Q: The target is a DUF4845 domain-containing protein from Cellvibrionales: MLTGLLRVLPVYLEHRTIVSAMQSVAADYIPGQDHSADVREALRKAWSVNRIAQADVSEVAIDRRRSGVILTLKYQTVFPLIGPIQGVWDFGTVEVDGR

The starting nanobody, numbered sequentially along its chain, is: EVQLVESGGGLVQAGDSLRLSCTASGRTSNPLFMAWFRQAPGKEREFVSVIIPEIGVTDYADSVRGRFSISADSAKNTVYLQMNSLKPEDTAVYYCAVNLDGDVDNPREAKYYQHWGQGTQVTVSS

Folding the sequences together gives this model.
């Protein structure tokens, strides 16, 4: 039981970091000024600064709207369970609406 | 600032059950960890149980595993400790604690909890 919590904790914390990074990028988006390339660069920088490894930043979908941006990421990751046995955590679809 | 309000303590006989609750209020993001610690007279404060409310993952001290159950109601910002098959050695002041920031190496260690309740007394007689 203790082993279970300690094994999921790093994966869960990185997931929260991913969501927070996406929220920050969406919140900083300036409609009419920023382009998709600007959003992509901000995401790449956030991934680098936060050392995010369990999700691929290139998989974040960018949907620019008149009032803001919507960022979407669907991902799953593998984490260690016990010995050679691994688990898969499907975080599903993360959607951040910066409008 | 987060405030924690504990309730449910009391005097019971060995073998009885009690349910403690702890409600978090104030300016808060969702707590990363909500935990129970206890301190018996003349002893150091010790870990009892912890939950990650968002995902429902729990952990227990060996001395209470199988007898105590922690749960959370995120809609109410409340954590519960169901204590079954109580023993005299469970007599202690029980404290609720929360961690809000995720800077944690081991959630069983009290130093990683920023906010604490006032404590509620649980006394188990023979």
């Amino acid at each position: 039981m203790l082993t279970g919590l300690l094994r999921v904790l790093p994966v869960y914390l990185e997931h929260r970091t991913i969501v927070s990074a996406m929220q920050s990028v969406a919140a900083d988006y300036i409609p009419g000024q920023d382009h998709s390339a600007d959003v992509r660069e901000a995401l790449r920088k956030a991934w680098s600064v936060n050392r995010i490894a369990q999700a691929d930043v290139s998989e974040v979908a960018i949907d620019r709207r008149r009032s803001g941006v919507i960022l979407t990421l669907k991902y799953q990751t593998v984490f260690p369970l016990i010995g050679p046995i691994q688990g898969v955590w499907d975080f599903g679809t993360v959607e951040v609406d910066g409008r | 600032e987060v405030q924690l309000v504990e309730s449910g303590g009391g005097l019971v006989q060995a073998g009885d059950s009690l349910r403690l609750s702890c409600t978090a209020s104030g300016r808060t993001s969702n707590p990363l960890f909500m935990a129970w610690f206890r301190q018996a007279p003349g002893k150091e404060r010790e870990f009892v149980s912890v939950i990650i409310p968002e995902i429902g993952v729990t952990d227990y001290a060996d001395s209470v595993r199988g007898r105590f159950s922690i749960s959370a109601d995120s809609a109410k910002n409340t954590v519960y400790l169901q204590m079954n098959s109580l023993k005299p050695e469970d007599t202690a002041v029980y404290y609720c604690a929360v961690n809000l920031d995720g800077d944690v190496d081991n959630p069983r260690e009290a130093k990683y909890y920023q906010h604490w309740g006032q404590g509620t007394q649980v006394t188990v007689s023979s």

A: All structures and effects here are computed, not measured, and come from comparing predicted interfaces.

Q: What do I52E and V57I in the nanobody's CDR2 do together with P107L in CDR3?

A: The starting design has no reliable placement, so the old residues have no known contacts. Predicted binding is reduced. The variant has no reliable placement either, leaving the drop unexplained, and the start remains the parent sequence.

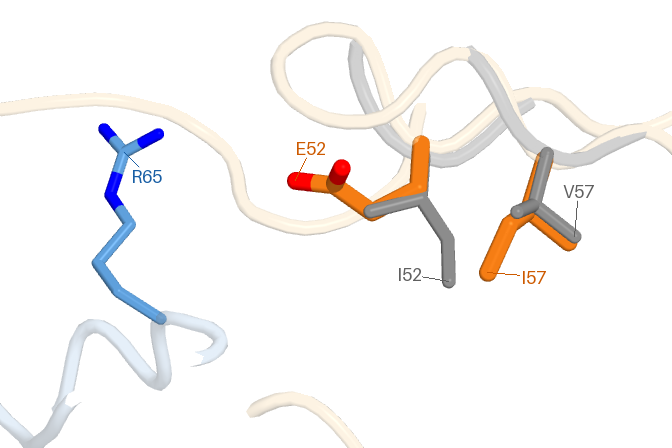
I52E and V57I with target R65, the old binder laid onto the new pose; old side chains are gray, new ones orange and target residues blue. In every panel, a dashed line is a polar contact in that particular model; the discussion ignores those that don't recur across predictions.

Q: What about G102L in CDR3?

A: The glycine has no established partner. This mutation improves predicted binding, and a defined pose emerges with L102 against R16 and T17 of a target helix. Leucine probably supplies a nonpolar surface for their carbon atoms to rest on. The variant becomes the parent sequence.

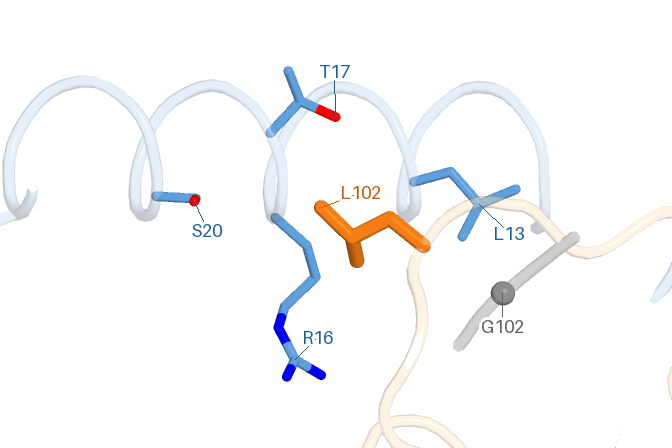
G102L with target L13, R16, T17 and S20.

Q: What follows from N30S and P31I in CDR1, plus L100T in CDR3?

A: The N30 backbone hydrogen-bonds to target R16, P31 grazes it, and L100 has no lasting contact. Predicted binding is improved, so all three are kept. S30 and I31 only brush target R16, but it gains a hydrogen bond from the binder's S29 backbone and a salt bridge from E54. Binder L32 leaves target Y12 and L13. Removing proline may let the loop settle differently, though no single mutation can be credited.

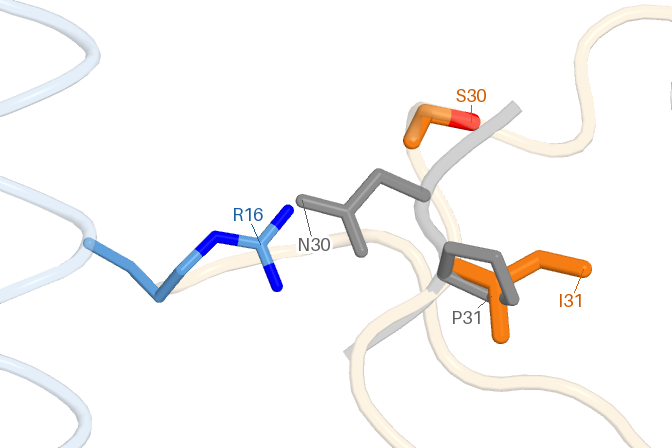
N30S and P31I with target R16.

Q: How does L102W fare?

A: The leucine rests on target R16 and T17. Predicted binding is greatly reduced, and the nanobody loses its defined position. Tryptophan's rigid double ring is probably too bulky for this spot.

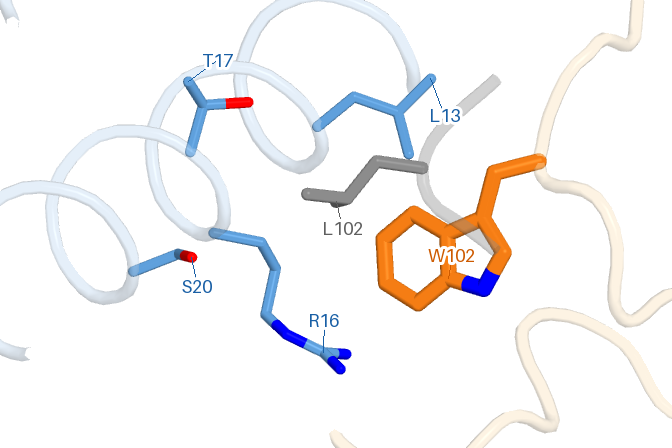
L102W with target L13, R16, T17 and S20.

Q: And V57I, L102I and P107Y together?

A: V57 contacts target L5 and V8, L102 meets target R16 and T17, and P107 lies on target L5 and L9. The combination sharply reduces predicted binding, leaving no trustworthy pose. Each mutation changes a side chain's size or shape at a nonpolar contact, so any could spoil the fit.

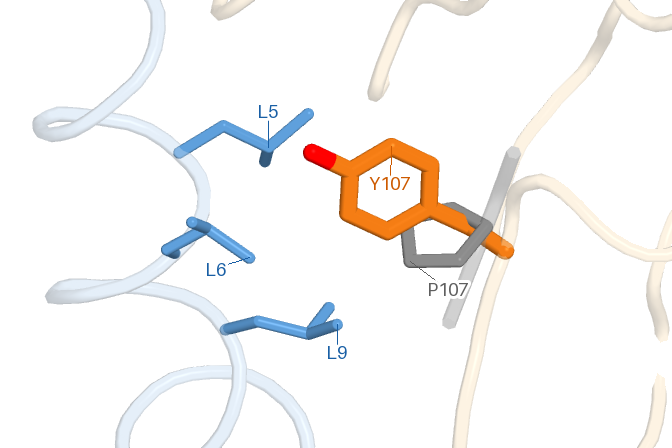
P107Y with target L5, L6 and L9.

Q: What happens with I31Q, I52L and T58S?

A: I52 sits against target L5 and Y12, while I31 skims target R16 and T58 skims target L5. Predicted binding is much reduced, and the placement becomes uncertain. Leucine branches differently from isoleucine and may fit position 52 poorly, but the other mutations could contribute.

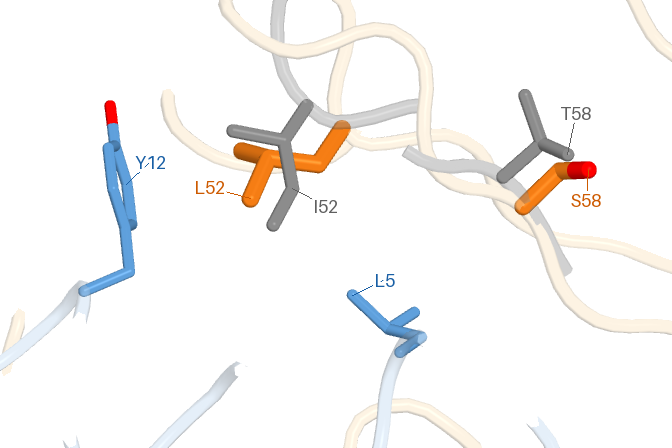
I52L and T58S with target L5 and Y12.

Q: What do S29H and V57A do?

A: S29 bonds to target R16 through its backbone, and V57 touches target L5 and V8. Predicted binding is essentially unchanged, so the parent sequence stays. H29 keeps the bond, plausibly because it needs no particular side chain. A57 retains only target L5. Binder V50 joins that leucine as D59 leaves it, and P107 reaches target L6, perhaps compensating.

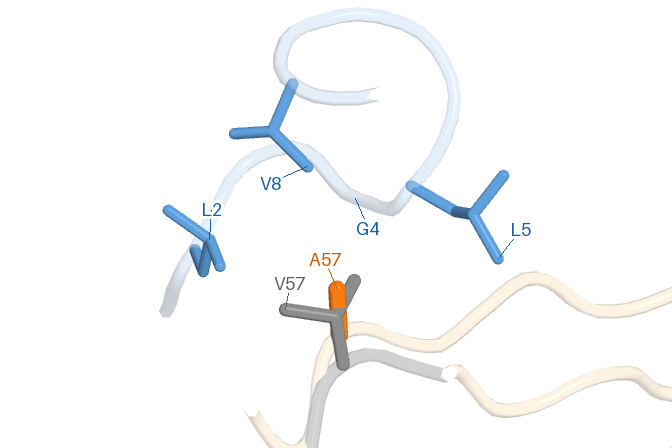
V57A with target L2, G4, L5 and V8.

Q: How about L102I with V104P?

A: These CDR3 residues cover the target helix, L102 at R16 and T17, and V104 at L13. There is a large reduction in predicted binding, with no dependable pose. Isoleucine branches closer to the backbone and proline restricts it, so either might distort the loop.

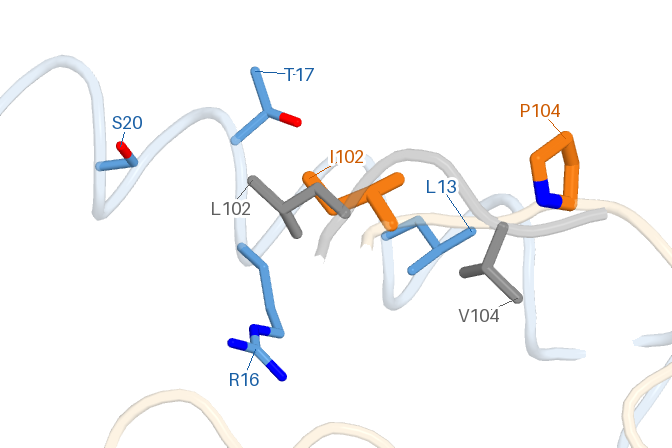
L102I and V104P with target L13, R16, T17 and S20.

Q: What is the effect of F33L in CDR1?

A: The phenylalanine presses on target L9. Predicted binding stays about level, and the mutation is not adopted. The smaller leucine hardly reaches target L9, while binder P107 picks up target L6. The aromatic ring appears dispensable.

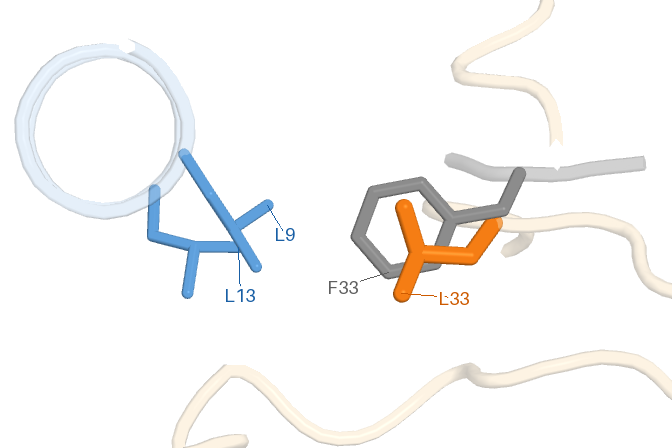
F33L alone with target L9 and L13.

Q: And F33L paired with D103N in CDR3?

A: F33 lies on target L9, and D103 has no persistent contact. The pair improves predicted binding and enters the parent sequence. L33 only grazes target L9, and N103 still has no steady partner. The binder's S30 backbone bonds to target R16, L32 shifts from target R16 to Y12, and L102 replaces V104 on target L13. The E54 salt bridge disappears. Since F33L alone is neutral, D103N seems to make the difference, perhaps because removing a charge alters the loop.

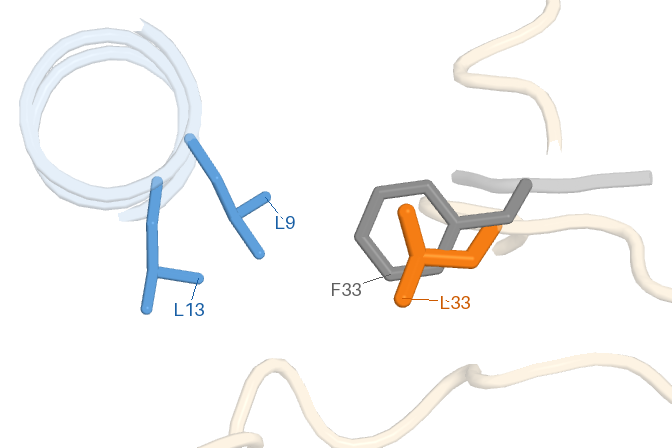
F33L, from the variant with D103N, with target L9 and L13.

Q: What does L102G do in this background?

A: L102 now touches target L13 and R16. Predicted binding is reduced, with glycine scarcely reaching target L13. Binder S30 and I31 lose their backbone bonds to target R16, although L32 moves there from target Y12 and the E54 salt bridge returns. Leucine's packing probably helps hold both loops in place.

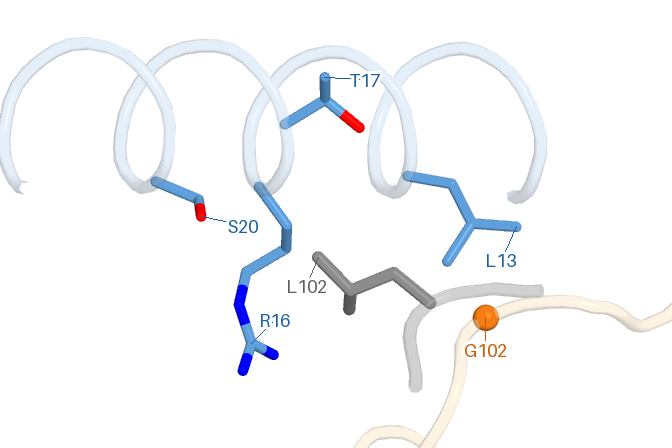
L102G with target L13, R16, T17 and S20.

Q: What comes of I31P, L33F and P107S?

A: The I31 backbone bonds to target R16, L33 brushes target L9, and P107 spans target L5, L6 and L9. Predicted binding is heavily reduced, and no clear pose remains. The first two mutations restore residues present in earlier defined poses, which casts suspicion on the polar serine facing leucines, without isolating it.

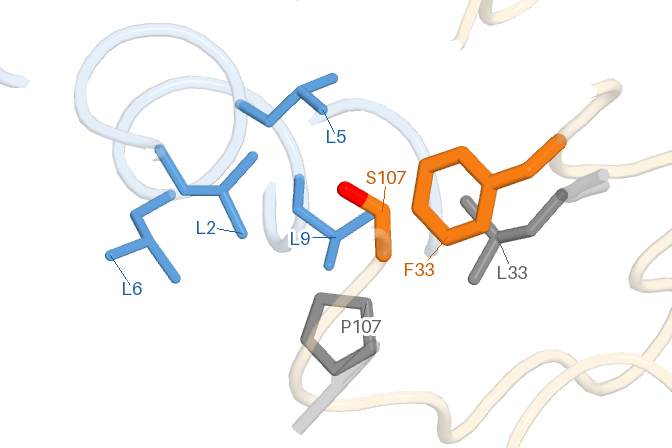
P107S and L33F with target L2, L5, L6 and L9.

Q: And I52S alone?

A: I52 nestles against target L5 and Y12. This mutation greatly reduces predicted binding and leaves the placement unresolved. A small polar serine presumably cannot fill the nonpolar space between them.

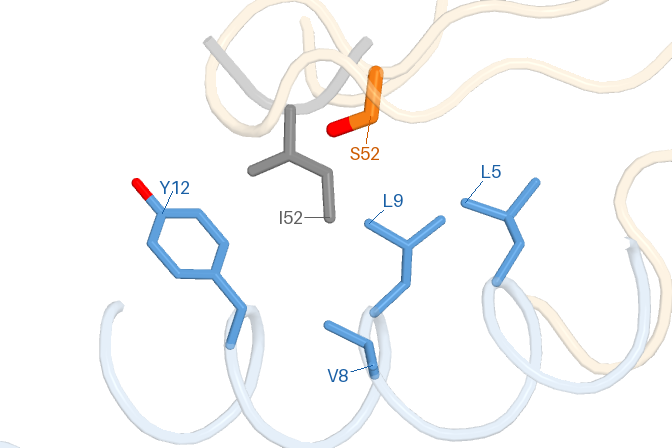
I52S with target L5, V8, L9 and Y12.

Q: How do L32V and E54M fare?

A: Both old residues lean on target Y12, and E54 also hydrogen-bonds to it. Predicted binding is far lower, with no settled pose. Methionine cannot replace the carboxylate's hydrogen bonding and valine has less reach than leucine, so either loss may matter.

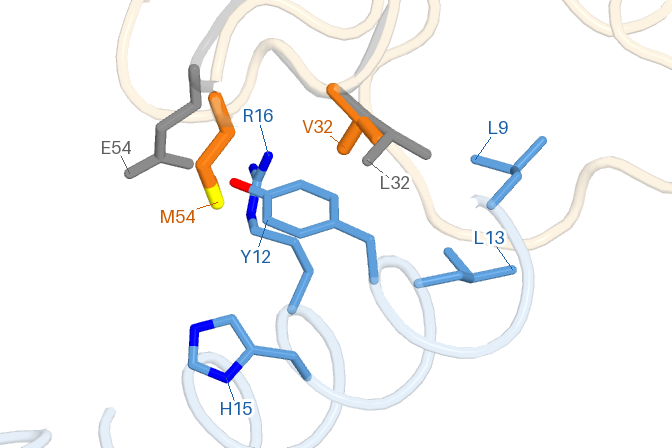
E54M and L32V with target L9, Y12, L13, H15 and R16, the variant laid onto the earlier design's pose.

Q: What about V57D?

A: The valine touches target L5 and V8. Predicted binding is reduced, although aspartate keeps those neighbors. Binder L32 and E54 regain target R16 as S30 loses it, and L102 trades target L13 for T17. Placing a charge against nonpolar side chains is the likely cost.

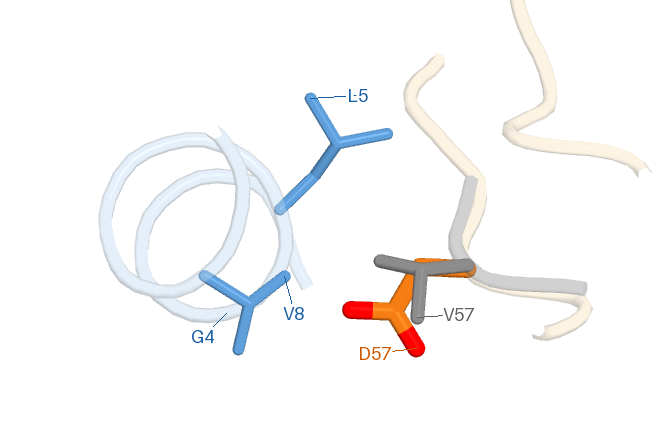
V57D with target G4, L5 and V8.

Q: What happens with L32S and D59A?

A: L32 rests on target Y12, and D59 on target L5. The pair leaves predicted binding roughly unchanged and is not kept. S32 only skims target Y12, L13 and R16, while A59 contacts target L2 and L5. Binder L33, I52 and V104 close on target L9, possibly offsetting the loss of S30's bond to target R16 and L102's contact with target L13.

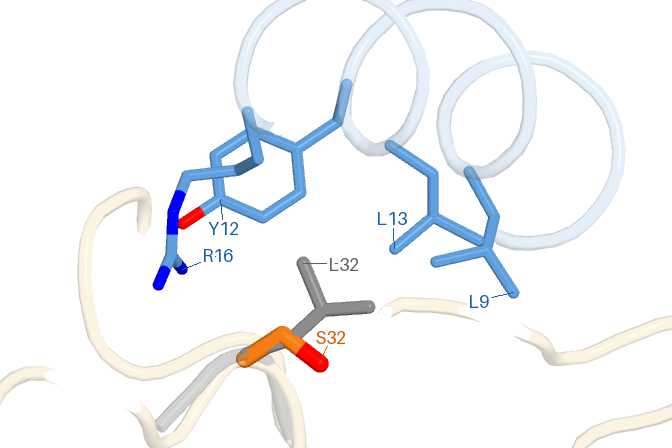
L32S with target L9, Y12, L13 and R16.

Q: And S30E with I52V?

A: The S30 backbone bonds to target R16, and I52 meets target L5 and Y12. Together they reduce predicted binding. Both new residues retain these contacts, but binder S29 loses its bond to target R16. The shorter valine may fill its space less well, or glutamate may shift CDR1.

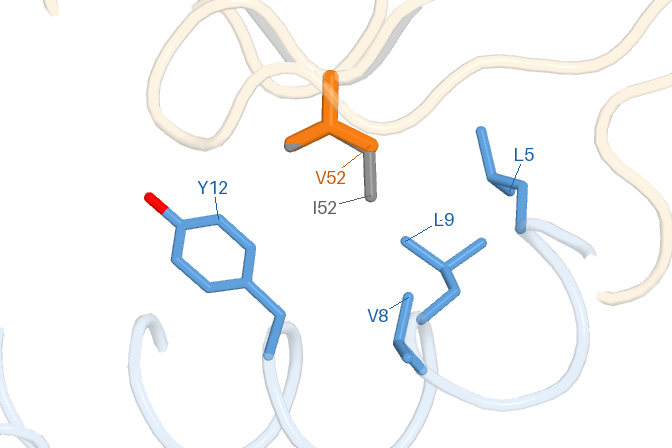
I52V with target L5, V8, L9 and Y12.

Q: What do T58F, L102R and P107H do?

A: T58 grazes target L5, L102 contacts target L13 and R16, and P107 covers target L5, L6 and L9. Predicted binding is strongly reduced. R102 keeps target L13 but brings its positive charge close to target R16, while H107 loses target L9 and S30 loses its bond. Charge repulsion plausibly contributes, outweighing a new F58 backbone bond to target T3 and added packing by binder L32 and V104.

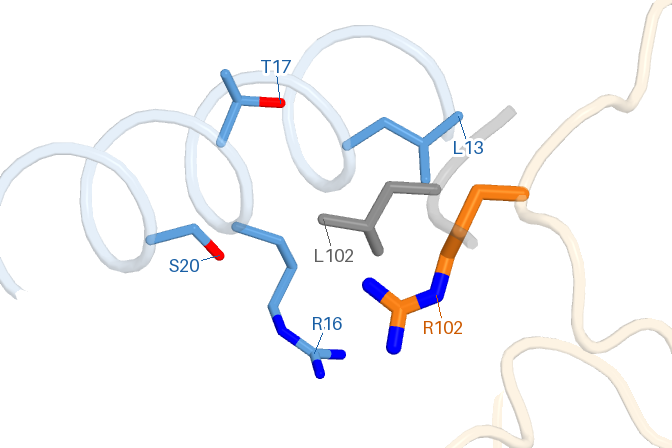
L102R with target L13, R16, T17 and S20.

Q: What about T58G in CDR2 with N99I in CDR3?

A: T58 just brushes target L5, and N99 has no regular contact. Predicted binding is improved, and both mutations are kept. Neither new residue adds a contact. Instead, binder L33 settles on target L9, L32 moves from target Y12 to R16, and the E54 salt bridge returns. Binder S30 loses its bond and I55 leaves target Y12. The contacts do not clearly explain the gain, which may come from loop shape.

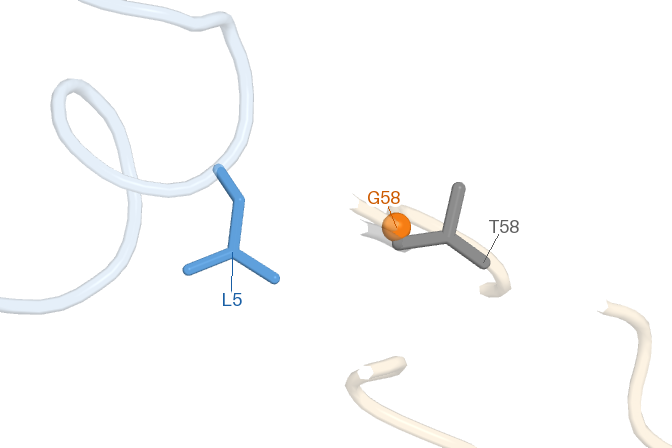
T58G with target L5.

Q: Which design is best overall?

A: That variant, carrying N30S, P31I, F33L, T58G, N99I, L100T, G102L and D103N. Its predicted binding is greatly improved over the start, though confidence in the interface is only moderate.

Its sequence is: EVQLVESGGGLVQAGDSLRLSCTASGRTSSILLMAWFRQAPGKEREFVSVIIPEIGVGDYADSVRGRFSISADSAKNTVYLQMNSLKPEDTAVYYCAVITDLNVDNPREAKYYQHWGQGTQVTVSS

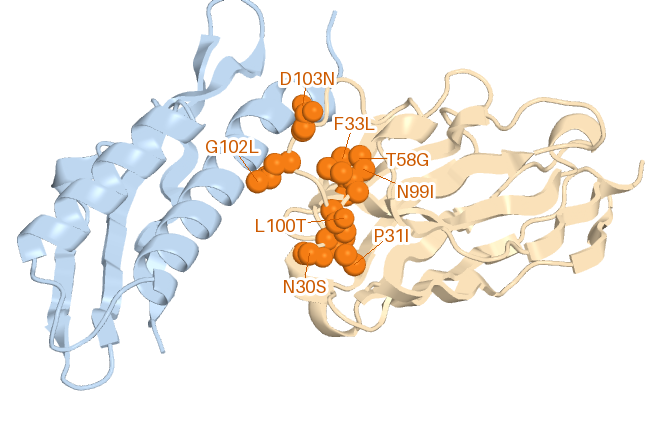
The whole final complex, with the target pale blue, the binder pale orange and side chains that differ from the start as orange spheres.

Q: What does this target want from a binder?

A: The predictions favor nonpolar cover along the target's helical face from L5 to T17. The best-supported binder residues are I52, against target L5 and Y12, and L102, against target R16 and T17. Position 57 suits a small uncharged side chain beside target L5. P107 covers target L6 and L9, and every variant replacing it fares worse, though always alongside other mutations. Binder L33, V104 and I55 add packing on target L9, L13 and W89, respectively.

Polar contacts complete the site. Binder E54 hydrogen-bonds to target Y12 and pairs with target R16, although that salt bridge also appears in weaker variants. The binder's backbone at 29 and 31 holds target R16, and D59 bonds to target T3. Positions 29, 32, 33 and 59 appear to tolerate some change.

The predictions disfavor serine at binder position 52, aspartate at 57, and glycine or tryptophan at 102. Arginine at 102 and even conservative swaps at 52 or 102 also look risky, though that evidence comes from combined mutations.